# Editing a helical minibinder against a bacterial PilT-like protein

A tyrosine stands out from one helix of the target, a bacterial PilT-like protein, with aspartates nearby and an isoleucine in the following loop. A 64-residue minibinder lays two helices across this site.

Target sequence: MNLLLDTHVFLWLRLTPDKISPKILDAYYDINNEVFLSMASIWEIQIKFQLGKLELSLPLNQLIQEQRINNGLLILPIETDHIYALNELPRHHNDPFDRMILAQAKLENLHLVSADTVFSHYDVDLIW

Starting binder: VRRAIELLRALQRELIGAVAEASKYLSEEEKKVVFDARHTVMGALRNALVRLKEELERRERAAQ

Here is the predicted structure of the unmutated complex.
């Protein structure tokens, strides 16, 4: 399976792993799965950290590098086609980072890993 | 090669389950230590599994 983590799931995997079920951990570490993190999530984390709205016990670059090296995490860049795909999304919520992640998941046929039930309103493969 | 892959993957699942069970009885500080150890071991096992899968695929191509 090709998995796309939402921003919260990425943070939870390392910083508060109590919030991640054994089922999701098993999928995350399965080498038959490819696991992606959107550049939109990295950007969201950076913004919230600088505004004081998010605390990190490790530097963001260290969190990213650790997951890339040790767990094969792939970074999904934002392409212009991802931006244009926003036109096809219904307006169920307004978070621009979540909307970009949704557009990427749909266009790239990725399984979105998220606990947020708002994503169930979209035509996307949701895993939790 | 297949047996080694099966054993390491089963070990990953056993580690996940064992830590989940043990964490019910641990303090927050003790849980942090155990979760950090799991993170390290799971990554090492994943890297070994990647290498073993490449070896299996190499041997299967050679048999064709």
């Amino acid at each position: 399976m090709n998995l796309l983590l939402d921003t919260h799931v990425f943070l939870w995997l390392r910083l508060t792993p109590d919030k991640i079920s054994p089922k999701i951990l098993d999928a995350y570490y399965d080498i038959n799965n490819e696991v992606f993190l959107s550049m939109a999530s990295i950007w969201e984390i950076q913004i919230k950290f600088q505004l004081g709205k998010l605390e990190l016990s490790l530097p963001l670059n260290q969190l990213i590098q650790e997951q890339r090296i040790n767990n094969g995490l792939l970074i999904l860049p934002i392409e212009t086609d991802h931006i244009y795909a926003l036109n096809e999304l219904p307006r169920h919520h307004n978070d621009p980072f979540d909307r970009m992640i949704l557009a990427q998941a749909k266009l790239e046929n990725l399984h979105l890993v998220s606990a947020d039930t708002v994503f169930s309103h979209y035509d996307v493969d949701l895993i939790w | 090669v297949r047996r080694a892959i099966e054993l390491l993957r089963a070990l990953q699942r056993e580690l996940i389950g064992a830590v989940a069970e043990a964490s019910k009885y641990l303090s927050e500080e003790e849980k942090k230590v155990v979760f950090d150890a799991r993170h390290t071991v799971m990554g090492a096992l994943r890297n070994a599994l990647v290498r073993l899968k490449e070896e299996l695929e190499r041997r299967e191509r050679a048999a064709q």

All structures and outcomes here are computed predictions, and none comes from an assay.

Initially, the binder's first helix pairs Arg9 with target Asp26 and Asp30. Its second helix sets Met42 against that tyrosine, Tyr29, and Leu49 against target Ile31. Edits always concern binder residues, and each variant is compared with the baseline, the best design so far.

## Tyrosine in place of Arg46

It would seem that tyrosine in place of Arg46 leaves predicted affinity higher. On the second helix, arginine lies against target Ile31 and Asn71 and hydrogen-bonds to the Asn71 backbone. Tyrosine keeps these contacts and adds target Tyr29 and Gly72, suggesting that a broad ring fits better than a flexible chain. Binder His39 also gains a hydrogen bond to target Glu66. This variant becomes the baseline.

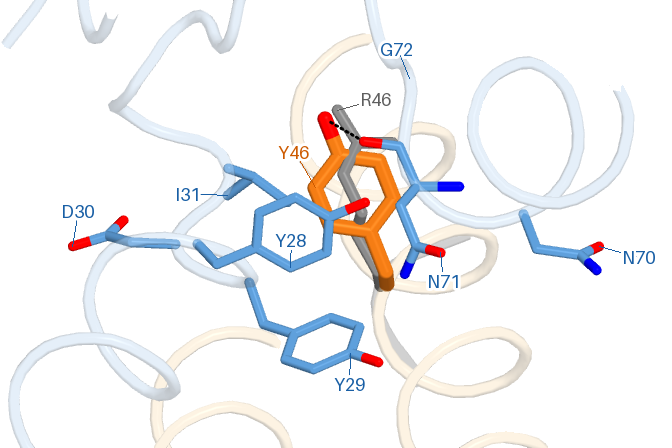
Tyrosine (orange) in place of Arg46 (gray), with target residues including Tyr29, Ile31 and Asn71 in blue. Throughout, dashed lines are the polar contacts of just the one model drawn; only those that persist from model to model count as bonds in the text.

## Asparagine in place of His39

By the model's reckoning, asparagine in place of His39 makes a weaker binder. Histidine rests against target Arg14 and bonds to Glu66. The smaller asparagine loses both contacts here and only grazes the surface, which probably explains the decline.

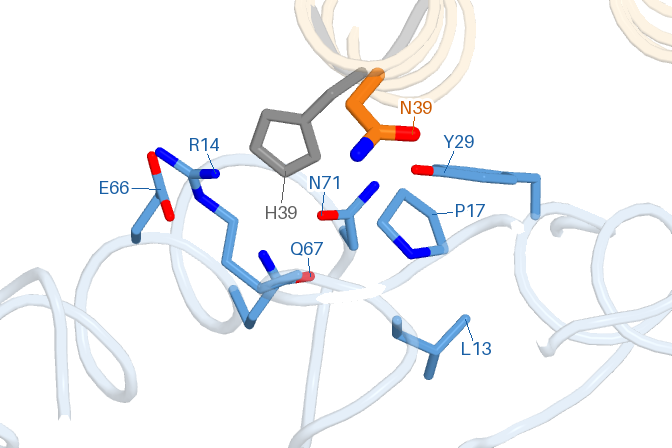
Asparagine in place of His39, near target Arg14 and Glu66.

## Glutamate in place of Leu7

With glutamate in place of Leu7, predicted binding holds roughly steady. Neither side chain makes lasting contact with the target from this first-helix position, and leucine stays.

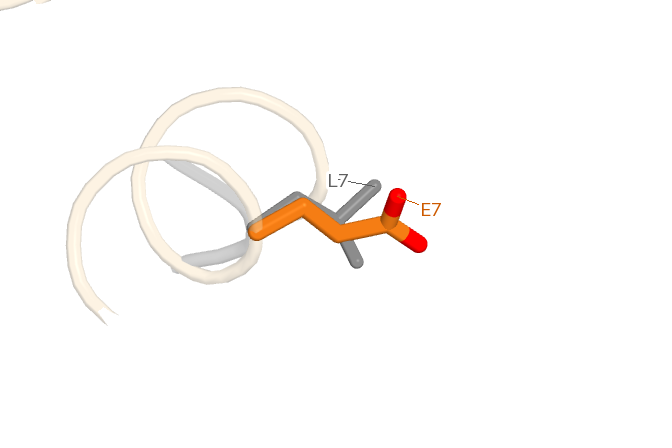
Glutamate in place of Leu7, with no target residue close enough to draw.

## Glutamine in place of Tyr46

The binder takes glutamine in place of Tyr46, and a large predicted impairment follows. Glutamine touches target Tyr29 and bonds to its backbone but gives up Ile31, Asn71 and Gly72. Binder Arg9 also loses its salt bridge to target Asp30. The new hydrogen bond apparently cannot replace the ring's coverage.

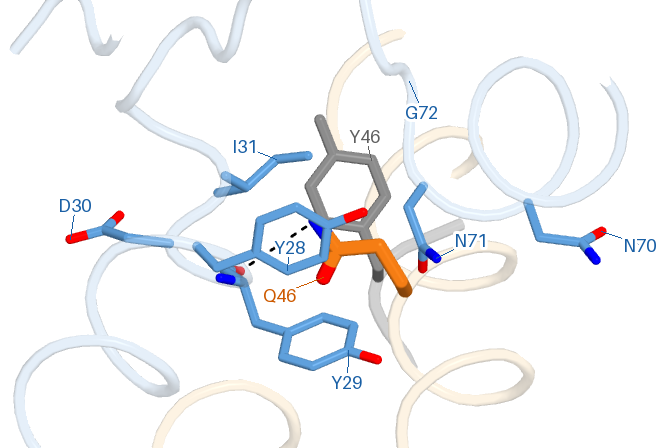
Glutamine in place of Tyr46, near target Tyr29, Ile31 and Asn71.

## Glutamates in place of Leu7 and Arg38, arginine in place of Tyr46

The model reports impaired binding for these three edits. Arg46 forfeits target Tyr29 and Gly72, while position 38 leaves target Leu25 and merely brushes Pro17. Undoing the earlier tyrosine gain probably contributes, although the share of Glu38 is unknown.

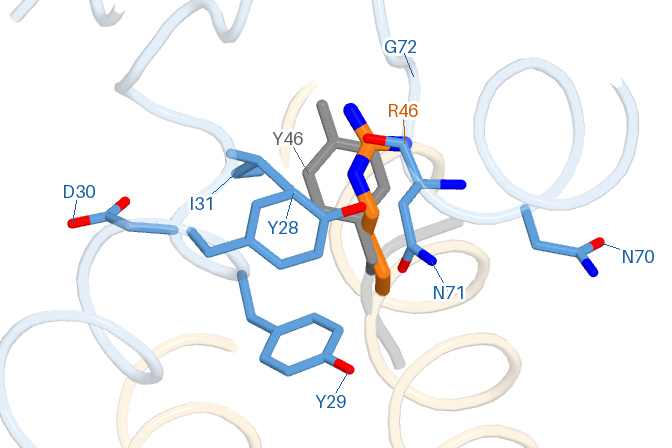
Arginine in place of Tyr46, near target Tyr29, Ile31 and Asn71.

## Histidine in place of Arg9, phenylalanine in place of Gln12, tyrosine in place of Phe35

With these edits, the binder is predicted to hold the target far less firmly. His9 contacts target Asp30 and Ile31 but lacks arginine's salt bridges. Phe12 gains contact with target Tyr29, and Tyr35 stays against target Pro17 and Asp18. Lost charge pairing is a plausible cause, though no edit is isolated.

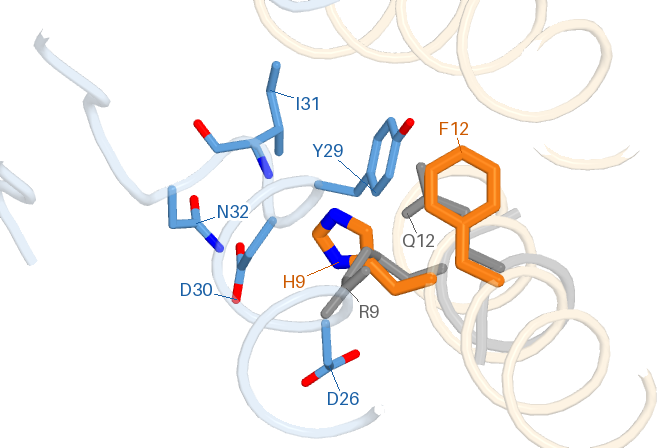
Histidine in place of Arg9 and phenylalanine in place of Gln12, near target Asp26, Tyr29 and Asp30.

## Alanine in place of Ser23

Alanine in place of Ser23 seems to leave computed affinity about where it was. Neither residue engages the target steadily, and the baseline keeps serine.

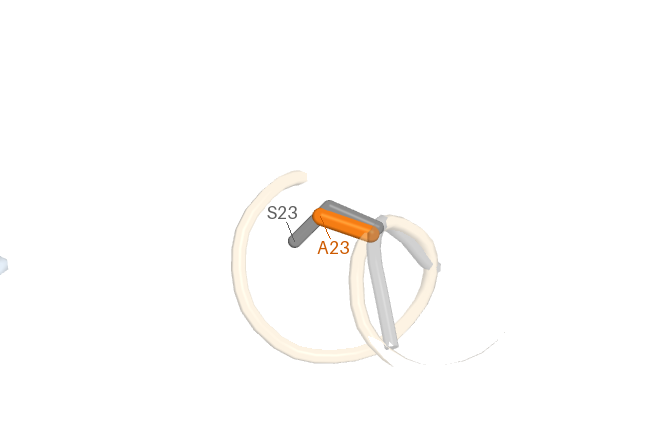
Alanine in place of Ser23, with no target residue close enough to draw.

## Isoleucine in place of Gly43

The model judges the variant with isoleucine in place of Gly43 weaker than the baseline. Glycine scarcely meets the target, whereas isoleucine reaches its Asn70. However, binder Asp36, His39 and Tyr46 lose their links to target Arg14, Glu66 and Gly72, respectively. The added bulk may displace the second helix.

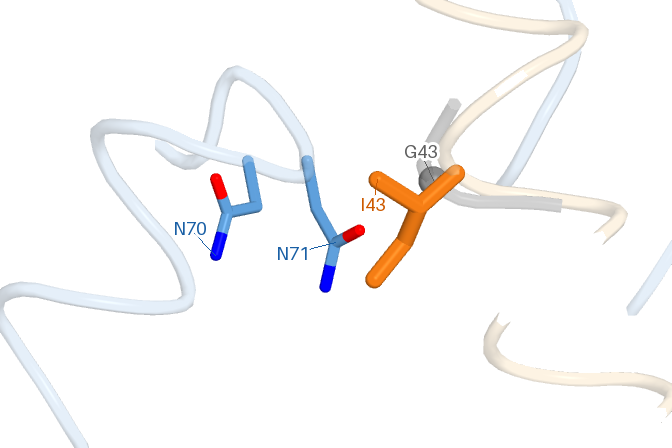
Isoleucine in place of Gly43, near target Asn70 and Asn71.

## Leucine in place of Ala20, asparagine in place of His39, glutamine in place of Asn47

With these three edits, predicted binding improves. Leu20 covers target Asp18 and Pro22, where alanine only skims the proline. Gln47 keeps contact with target Asn70 and, being longer, bonds to the backbone there and at Ile69. Asn39 now meets target Arg14 and hydrogen-bonds to Glu66 and Gln67.

Asparagine alone was unfavorable, so its partners may reposition it or simply outweigh its cost. All three edits enter the baseline.

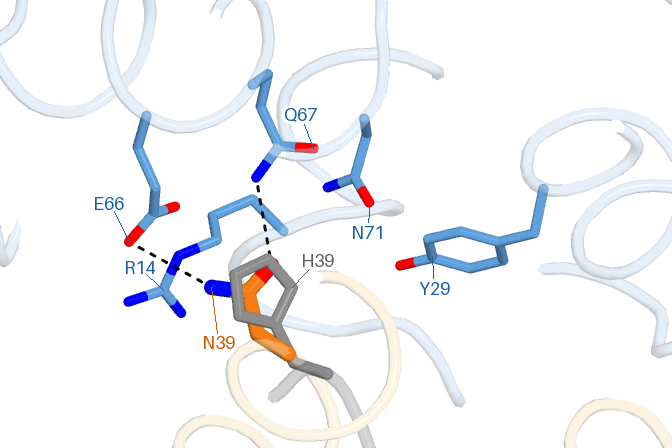
Asparagine in place of His39, near target Arg14, Glu66 and Gln67.

## Phenylalanine in place of Arg38

The binder receives phenylalanine in place of Arg38, and enhanced binding is predicted to follow. In the baseline, arginine touches target Pro17 and hydrogen-bonds to Tyr29 and the Leu13 backbone. Phenylalanine surrenders those bonds and settles against the rings of Pro17 and Tyr29, which appear to prefer a nonpolar partner. Binder Gln12 also gains a bond to the target's Tyr29 backbone. The edit is carried forward.

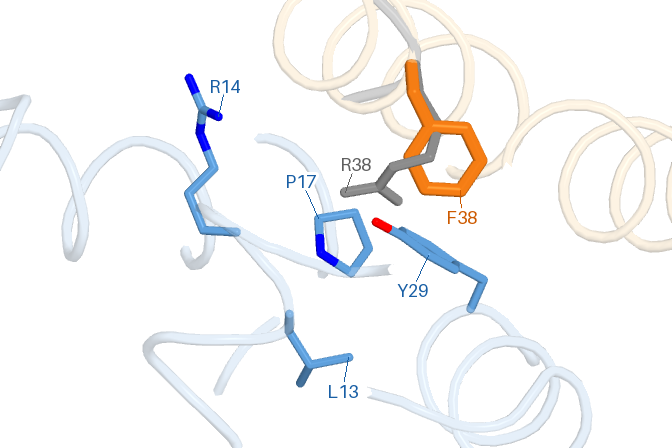
Phenylalanine in place of Arg38, near target Pro17 and Tyr29.

## Arginine in place of Gln47

For arginine in place of Gln47, the model returns impaired binding. Arginine still touches and bonds to target Asn70, but glutamine's bonds to the Ile69 and Asn70 backbone disappear. The amide's reach and geometry probably suit that backbone better.

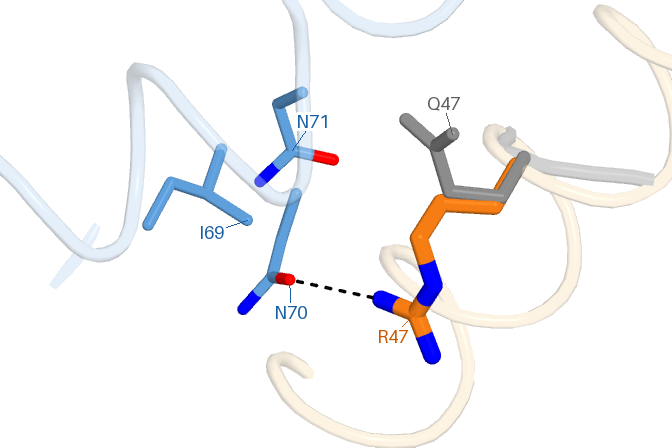
Arginine in place of Gln47, near target Ile69 and Asn70.

## Valine in place of Gln12, histidine in place of Lys31, lysine in place of Asn39

With these edits, the modelled binder holds the target much less firmly. Val12 loses the bond to the target's Tyr29 backbone, and His31 the salt bridge to target Asp18. Lys39 abandons target Glu66 and Gln67 for the Arg14 backbone, bringing like charges together, while binder Asp36 loses its bridge to that arginine. Any of these changes could contribute.

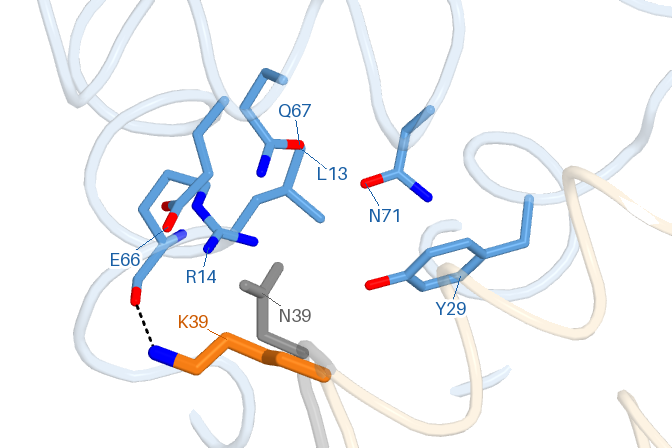
Lysine in place of Asn39, near target Arg14, Glu66 and Gln67.

## Histidine in place of Arg9, tryptophan in place of Asp36, valine in place of Tyr46

This combination would seem to leave predicted affinity lower. His9 loses the salt bridges to target Asp26 and Asp30, and Trp36 the bridge to target Arg14. Val46 retains target Tyr29 and Asn71 but misses Ile31 and Gly72. The costs of lost charge and lost coverage cannot be separated.

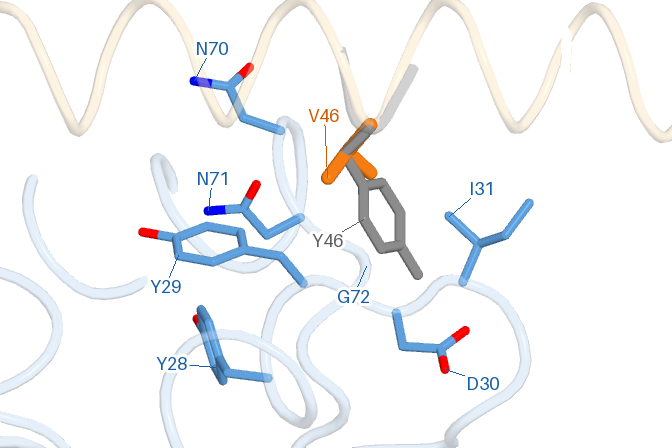
Valine in place of Tyr46, near target Tyr29, Ile31 and Asn71.

## Isoleucine in place of Val50

By the model's estimate, isoleucine in place of Val50 gives a far weaker binder. Valine only grazes target Ile31, and isoleucine makes no lasting contact. Binder Arg9 shifts from the target's aspartates toward Tyr29 and Ile31, which may matter, but the local contacts do not explain so large a loss.

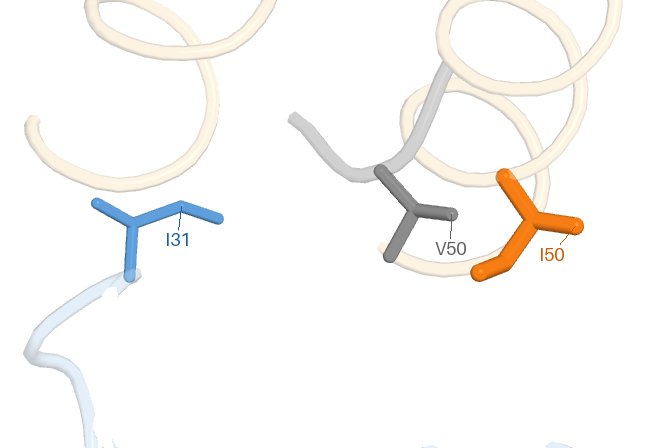
Isoleucine in place of Val50, near target Ile31.

## Alanine in place of Tyr46

With alanine in place of Tyr46, computed binding weakens. A methyl group cannot span target Tyr29, Ile31, Asn71 and Gly72, and binder Gln12 and Gln47 lose their bonds to the target backbone. The ring may help seat other parts of the interface.

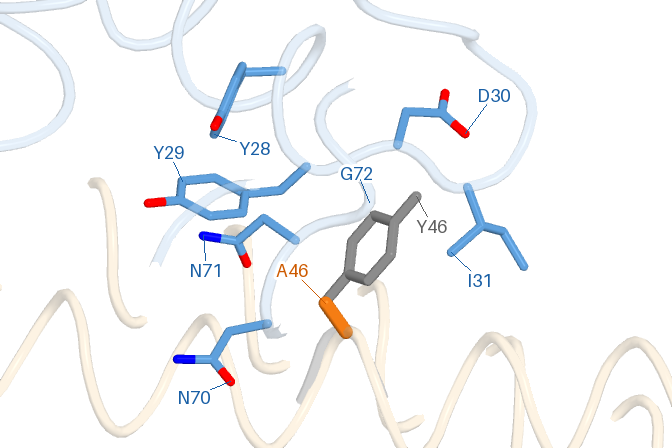
Alanine in place of Tyr46, near target Tyr29, Asn70 and Asn71.

## Asparagine in place of Arg13, methionine in place of Phe38, glutamate in place of Tyr46

The binder takes all three edits, and severe impairment is predicted. In the baseline, Arg13 touches target Asp26, while Phe38 and Tyr46 both meet target Tyr29. The variant cannot be placed reliably on the target, so its contacts are unknown, and blaming the missing rings remains conjecture.

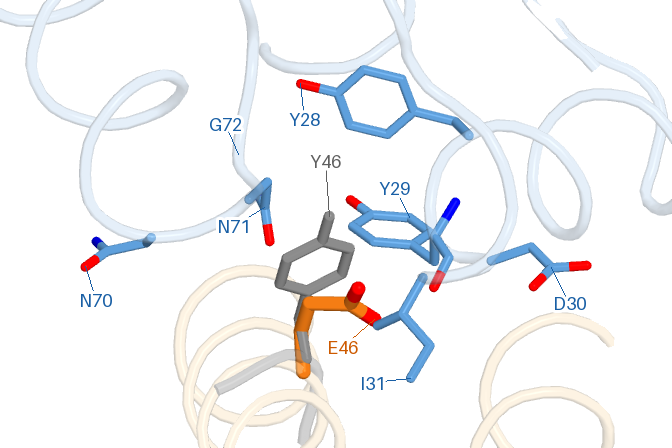
Glutamate in place of Tyr46, laid onto the earlier design's pose near target Tyr29, Ile31 and Asn71.

## The resulting design and the target's preferences

The best design carries Leu20, Phe38, Asn39, Tyr46 and Gln47. It is predicted to bind far better than the starting binder, through a confidently modelled interface.

Final binder: VRRAIELLRALQRELIGAVLEASKYLSEEEKKVVFDAFNTVMGALYQALVRLKEELERRERAAQ

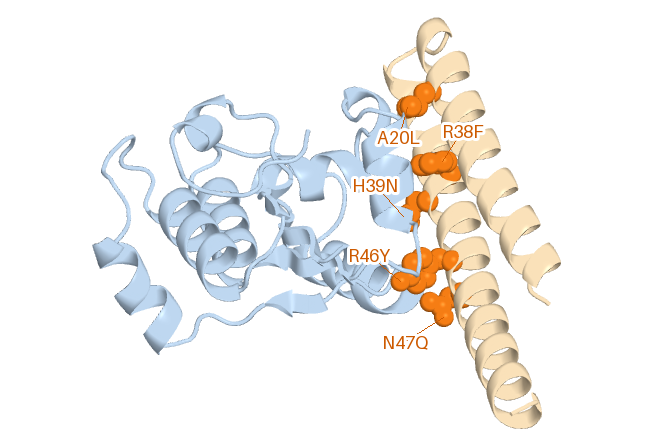
The final complex, with the target pale blue, the binder pale orange and side chains that differ from the start as orange spheres.

The predictions favor aromatic side chains around target Tyr29: phenylalanine at binder position 38, reaching target Pro17, and tyrosine at 46, reaching target Ile31, Asn71 and Gly72. Single edits support both. Binder Ile16, Leu20, Phe35, Met42 and Leu49 supply further nonpolar contact, though none is tested alone.

Around these, the favored binder matches charges, setting Arg9 against target Asp26 and Asp30, Lys31 against target Asp18, and Asp36 against target Arg14. Glutamine at 47 suits the target backbone, while asparagine at 39 is favored only alongside its companion edits. The predictions discourage replacing the ring at 46, enlarging 43 or 50 to isoleucine, putting arginine at 47, and combinations that remove salt bridges or bring positive charge beside target Arg14.